# Designing a Minibinder Against a DNA-Repair Methyltransferase

The target is methylated-DNA–protein-cysteine methyltransferase from Bacillota, possibly a single domain of it.

Target sequence: MINKKDNKDKVFYSIYDFPIGKIFIASTQRGVLALFLNHEKKFFSWLNQHFDKNNLYHLQEYNDYLADQLKEYFAGYRQSFEVNLDLRGTEFQKKVWRELQKIPYGKTVTYKELALKVGGANYARAVGGANNKNPISIIIPCHRVIGSDGSLIGYAPGLTIKARLLQLEQYGQTLFNLNFQSQK

Starting binder sequence: MRRRYRDYSPAELEARARRVDALREAGRHEEAFRLYRREFFGGSDEEAFRAYQSAFGDEIGADSFEAFQASF

Every structure, contact and outcome below is computed; nothing has been measured in a laboratory.

## Helix 2 at A17

The first mutant carries two swaps, R6H on helix 1 and A17L on helix 2. The result is a large predicted loss, so the starting design remains the parent. In the parent, the binder's R6 has no steady contact with the target, while A17 packs against the target's L159. The model finds no settled placement for the mutant, so there are no new contacts to read. Leucine is much bulkier than alanine, and it may be too large for the space beside L159, though R6H changes at the same time and cannot be cleared.

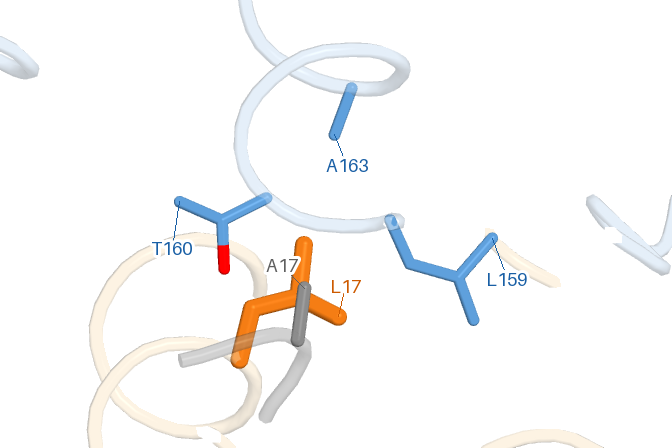
Close-up of A17L, with the old side chain in gray, the new one in orange and the target's L159, T160 and A163 in blue. Dashes in these pictures mark polar contacts in a single prediction; the text follows the consensus of the predictions, so the two can differ.

The second mutant combines A17I on helix 2 with Y36L on helix 3. Again the predicted loss is large, and the parent is unchanged. The parent's Y36 does two jobs: its side chain hydrogen-bonds to the backbone of the target's I153, and it packs on I153 and L159. Leucine can still pack but has no polar group with which to make that hydrogen bond, a likely cost. Isoleucine at 17 adds bulk as well, and the pair cannot be separated. Once more, the modelled pose is uncertain.

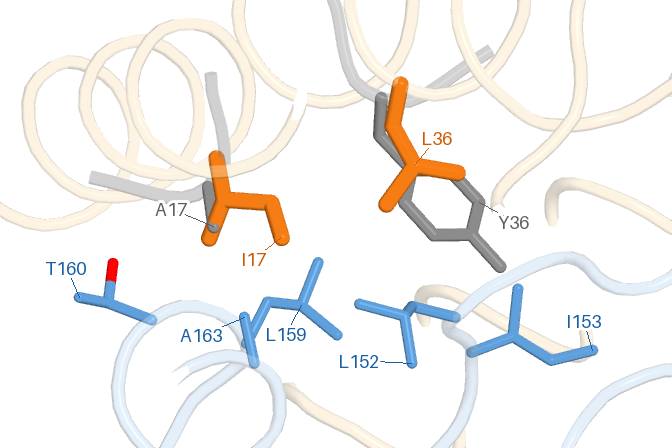
Close-up of A17I and Y36L, with the target's L152, I153, L159, T160 and A163 drawn.

Next come A17I and R18L, neighbors on helix 2. This mutant also takes a large predicted loss and is set aside. R18 hydrogen-bonds to the target's T160 through its backbone, and its positive charge sits close to another positive charge, the target's R164. Leucine would remove that like-charge pairing, which might be expected to help, yet the mutant as a whole fares badly. The extra bulk at A17 is a plausible reason, since it is shared with the previous mutant, but R18L has not been tested alone.

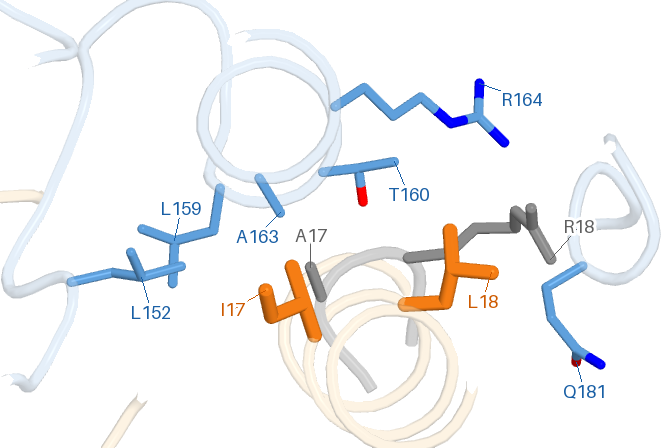
Close-up of A17I and R18L, with the target's L152, L159, T160, A163, R164 and Q181 among the residues drawn.

## The start of helix 2 and the loop at G42

Here the swaps are P10V, near the start of helix 2, and G42Q, in the loop before helix 4. The mutant shows a plain predicted loss, and the parent stays. P10 packs on the target's Q167 and L175 and makes a backbone hydrogen bond to Q167; G42 makes a backbone hydrogen bond to D149. Both hydrogen bonds come from the backbone, so neither swap directly deletes the group involved. The contacts do not say which change does the harm, and the model offers no reliable new pose.

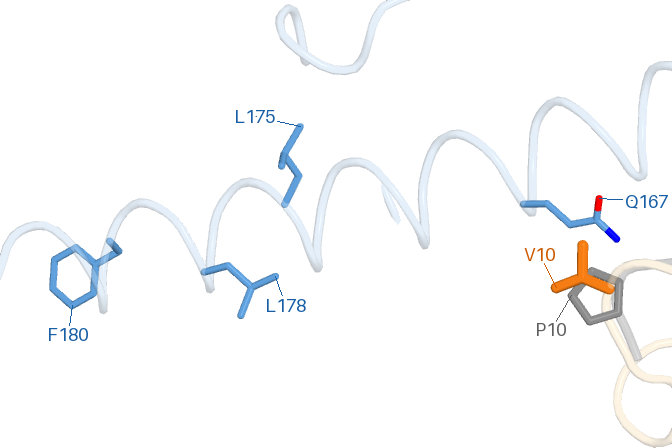
Close-up of P10V, with the target's Q167, L175, L178 and F180 drawn.

The following mutant pairs E14F on helix 2 with G42H in the loop. It, too, is a plain predicted loss, and it is not carried forward. The parent's E14 packs on the target's R164 and forms a salt bridge with it. Phenylalanine has no charge to offer that arginine, so losing the salt bridge is a reasonable suspect. G42H remains a possible contributor, and the mutant's own contacts are too uncertain to settle the matter.

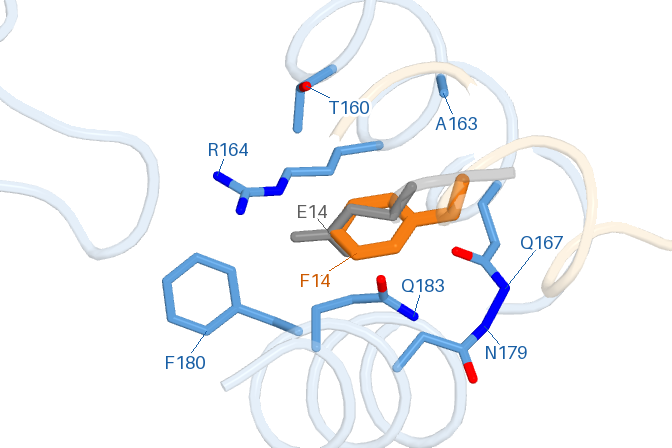
Close-up of E14F, with the target's T160, A163, R164, Q167, N179, F180 and Q183 drawn.

## D21 and its partners

Now two conservative-looking swaps: Y5F on helix 1 and D21E on helix 2. The predicted loss is large, and the parent holds. Y5 packs on the target's L152 and L166, and phenylalanine keeps the ring while dropping the hydroxyl. D21 has a fuller role: its side chain hydrogen-bonds to the backbone of L159 and T160 and to T160's side chain, and it packs on G158 and L159. Glutamate keeps the negative charge but is longer, which may spoil so closely shared a set of contacts. The data cannot divide the loss between the two swaps.

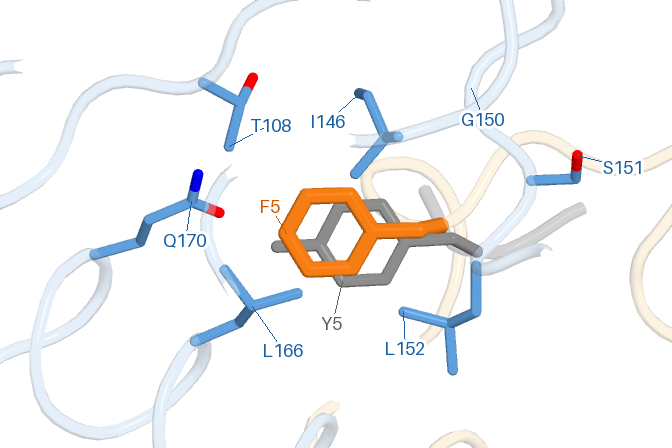
Close-up of Y5F, with the target's T108, I146, G150, S151, L152, L166 and Q170 drawn.

D21 changes again in the next mutant, this time to threonine, alongside F56Y on helix 4. Another large predicted loss follows, and the parent is kept. Threonine can hydrogen-bond, but it lacks aspartate's negative charge and second oxygen, so it may not replace all of D21's hydrogen bonds. F56 packs on the target's L159; tyrosine adds a polar hydroxyl to that ring, and its share of the loss is unknown. No dependable pose emerges.

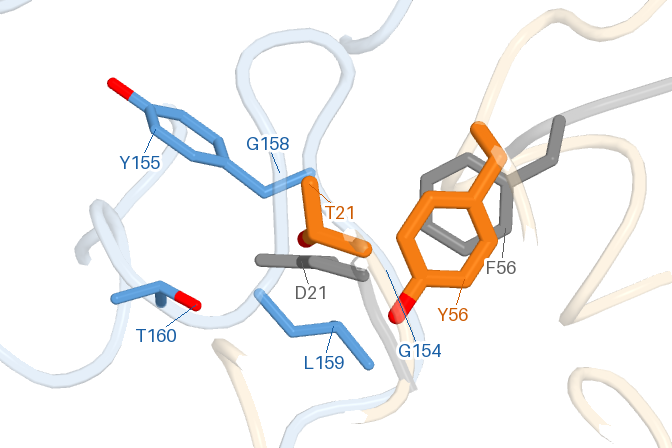
D21T and F56Y laid onto the parent's pose, with the target's G154, Y155, G158, L159 and T160 drawn.

A third version of position 21 is D21W, made together with R50Y on helix 4. The outcome is a large predicted loss, leaving the parent in place. Tryptophan is far larger than aspartate and carries no acid group, so it probably cannot reproduce the hydrogen bonds to L159 and T160. R50 sits near the target's R125, positive beside positive; tyrosine removes that clash of charge, but any benefit is not visible in the combined result.

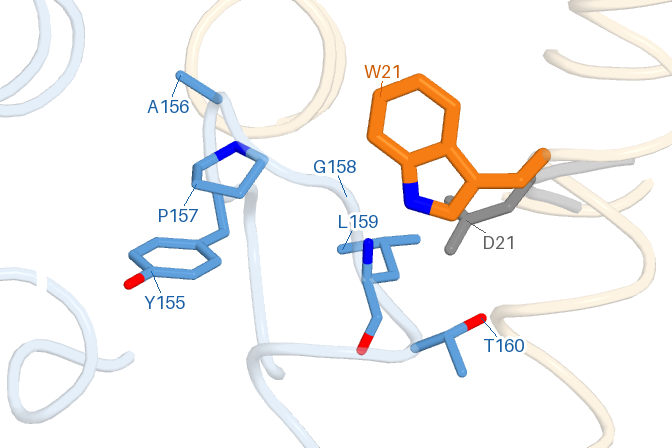
D21W laid onto the parent's pose, with the target's Y155, A156, P157, G158, L159 and T160 drawn.

## The loop before helix 4 and its neighbors

One swap stands alone here: G42E, in the loop. The prediction is essentially level with the parent, which is retained. The parent's G42 gives a backbone hydrogen bond to the target's D149. In the mutant, E42 instead brings a negative charge close to D149, itself negative. Nearby, R4 no longer packs on D149, and Y5 no longer packs on L152. Like charges repel, which suits this spot poorly, yet the predicted ranking hardly moves.

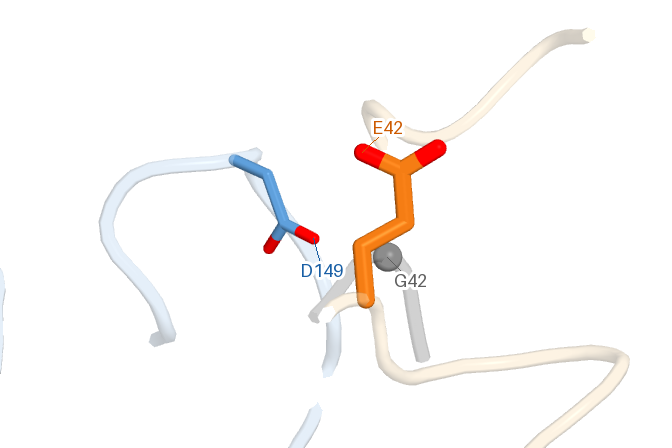
Close-up of G42E, with the target's D149 drawn.

The next mutant joins L13V on helix 2 with F41M in the loop. It brings a plain predicted gain and becomes the new parent. L13 had packed on the target's A163, whereas V13 packs on L152. F41 had packed on I153, while M41 makes only slight contact with D149. Around them, Y5 leaves L152 and L166 for G150 and S151, R4 loses its packing on D149, and R6 gains a backbone-to-backbone hydrogen bond with D149. A modest resettling of helix 1 may underlie the gain, but neither swap can claim it alone.

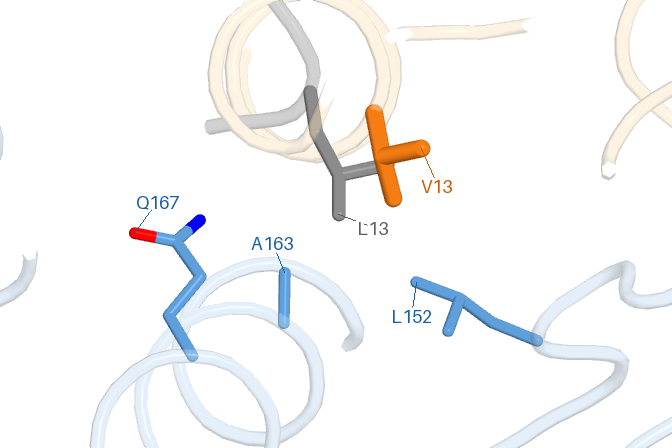
Close-up of L13V, with the target's L152, A163 and Q167 drawn.

From this parent, the swaps are R50K on helix 4 and S64T on helix 5. The outcome is no real predicted change, and the parent stays. R50 packs on the target's R125 despite their matching charges; K50 only grazes it. Lysine preserves the positive charge, so the unfavorable pairing is not removed, which fits the flat result. Position 64 has no steady target contact before or after.

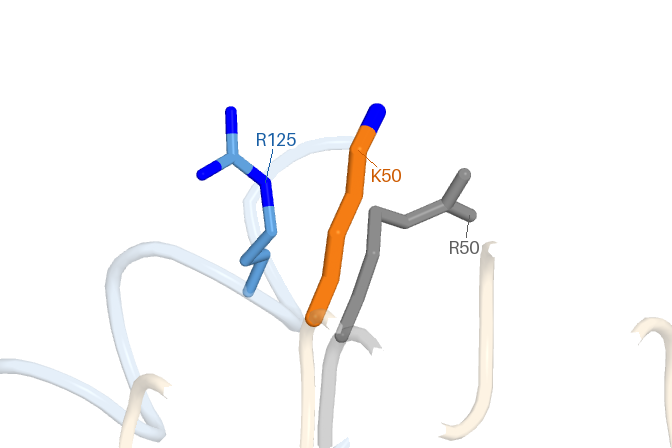
Close-up of R50K, with the target's R125 drawn.

F40G in the loop and A70R on helix 5 come next. This is a plain predicted gain, and the mutant takes over as parent. F40 had packed on the target's I153; G40, with no side chain, lightly touches D149 and S151. Meanwhile M41 now packs on L159, and S54 hydrogen-bonds to N132 through both backbone and side chain, while A55 gives up its own backbone hydrogen bond to N132. Glycine's flexibility may let the loop settle differently. A70R has no steady target contact, but it was not tested separately, so the credit stays shared.

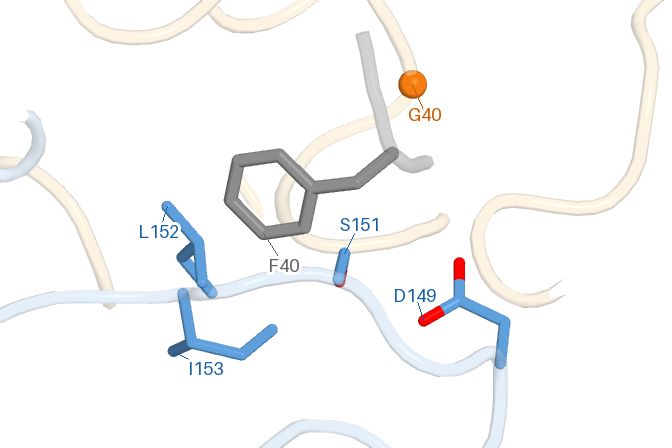
Close-up of F40G, with the target's D149, S151, L152 and I153 drawn.

## Single swaps on helices 1 and 2

A17E puts a glutamate at the helix 2 position that packs on the target's L159. Made alone, it produces a large predicted loss, and the parent is unchanged. Here the effect belongs to position 17 itself. Glutamate is both larger than alanine and charged, a poor match for a greasy leucine. Added size is also what it shares with the earlier leucine and isoleucine versions.

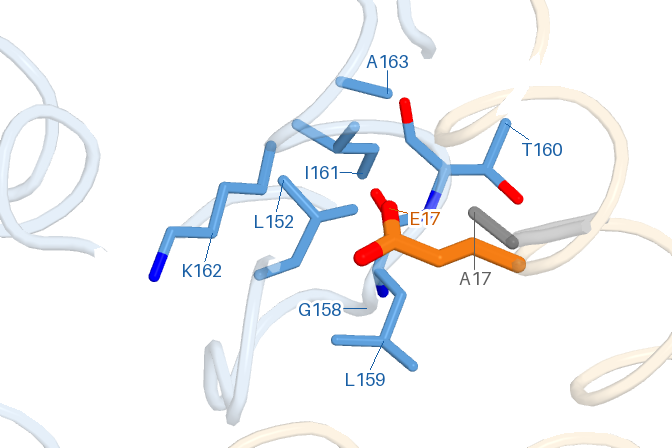
A17E laid onto the parent's pose, with the target's L152, G158, L159, T160, I161, K162 and A163 drawn.

D7E, on helix 1, lengthens an acidic side chain by one carbon. It yields a plain predicted gain and becomes the parent. Neither D7 nor E7 has a steady contact with the target, so the interface does not explain the improvement. The swap was made alone, however, so the gain is its own.

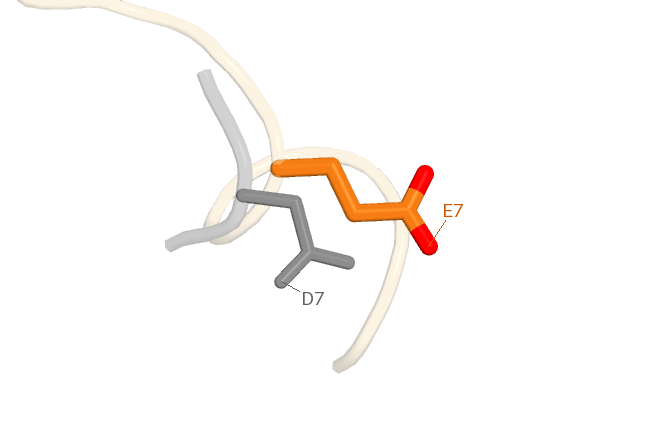
Close-up of D7E, where no target residue is close enough to be drawn.

R24F, on helix 2, replaces a long charged side chain with an aromatic ring. The predicted loss is large, and the parent stands. R24 only brushes the target's G158, so the lost contact seems too small to account for the result, and the mutant has no trustworthy pose to consult. The cause remains open.

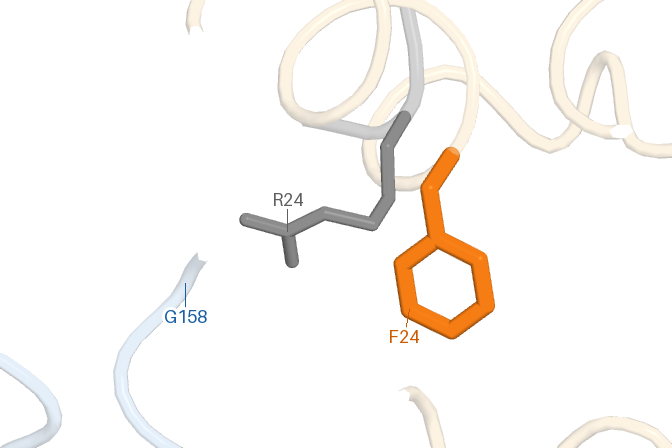
Close-up of R24F, with the target's G158 drawn.

## The best design and what the target wants

The overall best is the D7E mutant, which also carries L13V, F41M, F40G and A70R. It is predicted to be far better than the starting design.

Final binder sequence: MRRRYREYSPAEVEARARRVDALREAGRHEEAFRLYRREGMGGSDEEAFRAYQSAFGDEIGADSFEAFQRSF

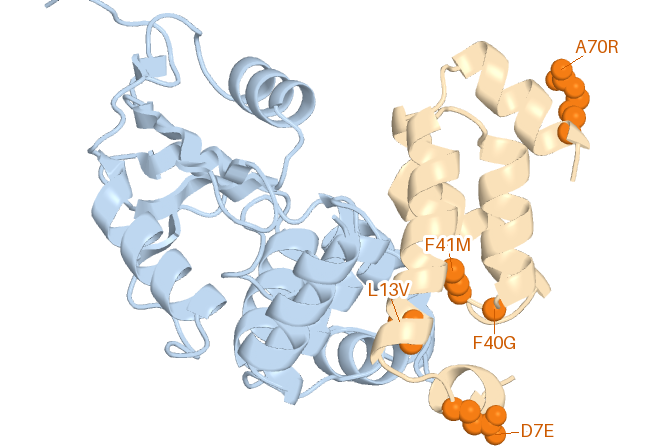
The whole final complex, with the target in pale blue, the binder in pale orange and the side chains that differ from the start as orange spheres.

The predictions favor a binder whose helix 2 lies close to the target's L159 and T160. Position 17 wants a small side chain: alanine packs on L159, and all three larger replacements came with large losses, one of them tested alone. Position 21 appears to want aspartate, for its hydrogen bonds to L159 and T160; glutamate, threonine and tryptophan all fared badly, though always with a second swap. An acid at 14 suits the target's R164, and a tyrosine at 36 suits I153 and L159, each with the same reservation.

In the loop, G40 and M41 belong to the best design, but their individual value is unproven. Avoid placing a negative charge beside D149: at position 42 it brought no benefit. Near R125, exchanging one positive side chain for another gained nothing.

Finally, keep R24, and do not ignore positions away from the interface: D7E helped without touching the target.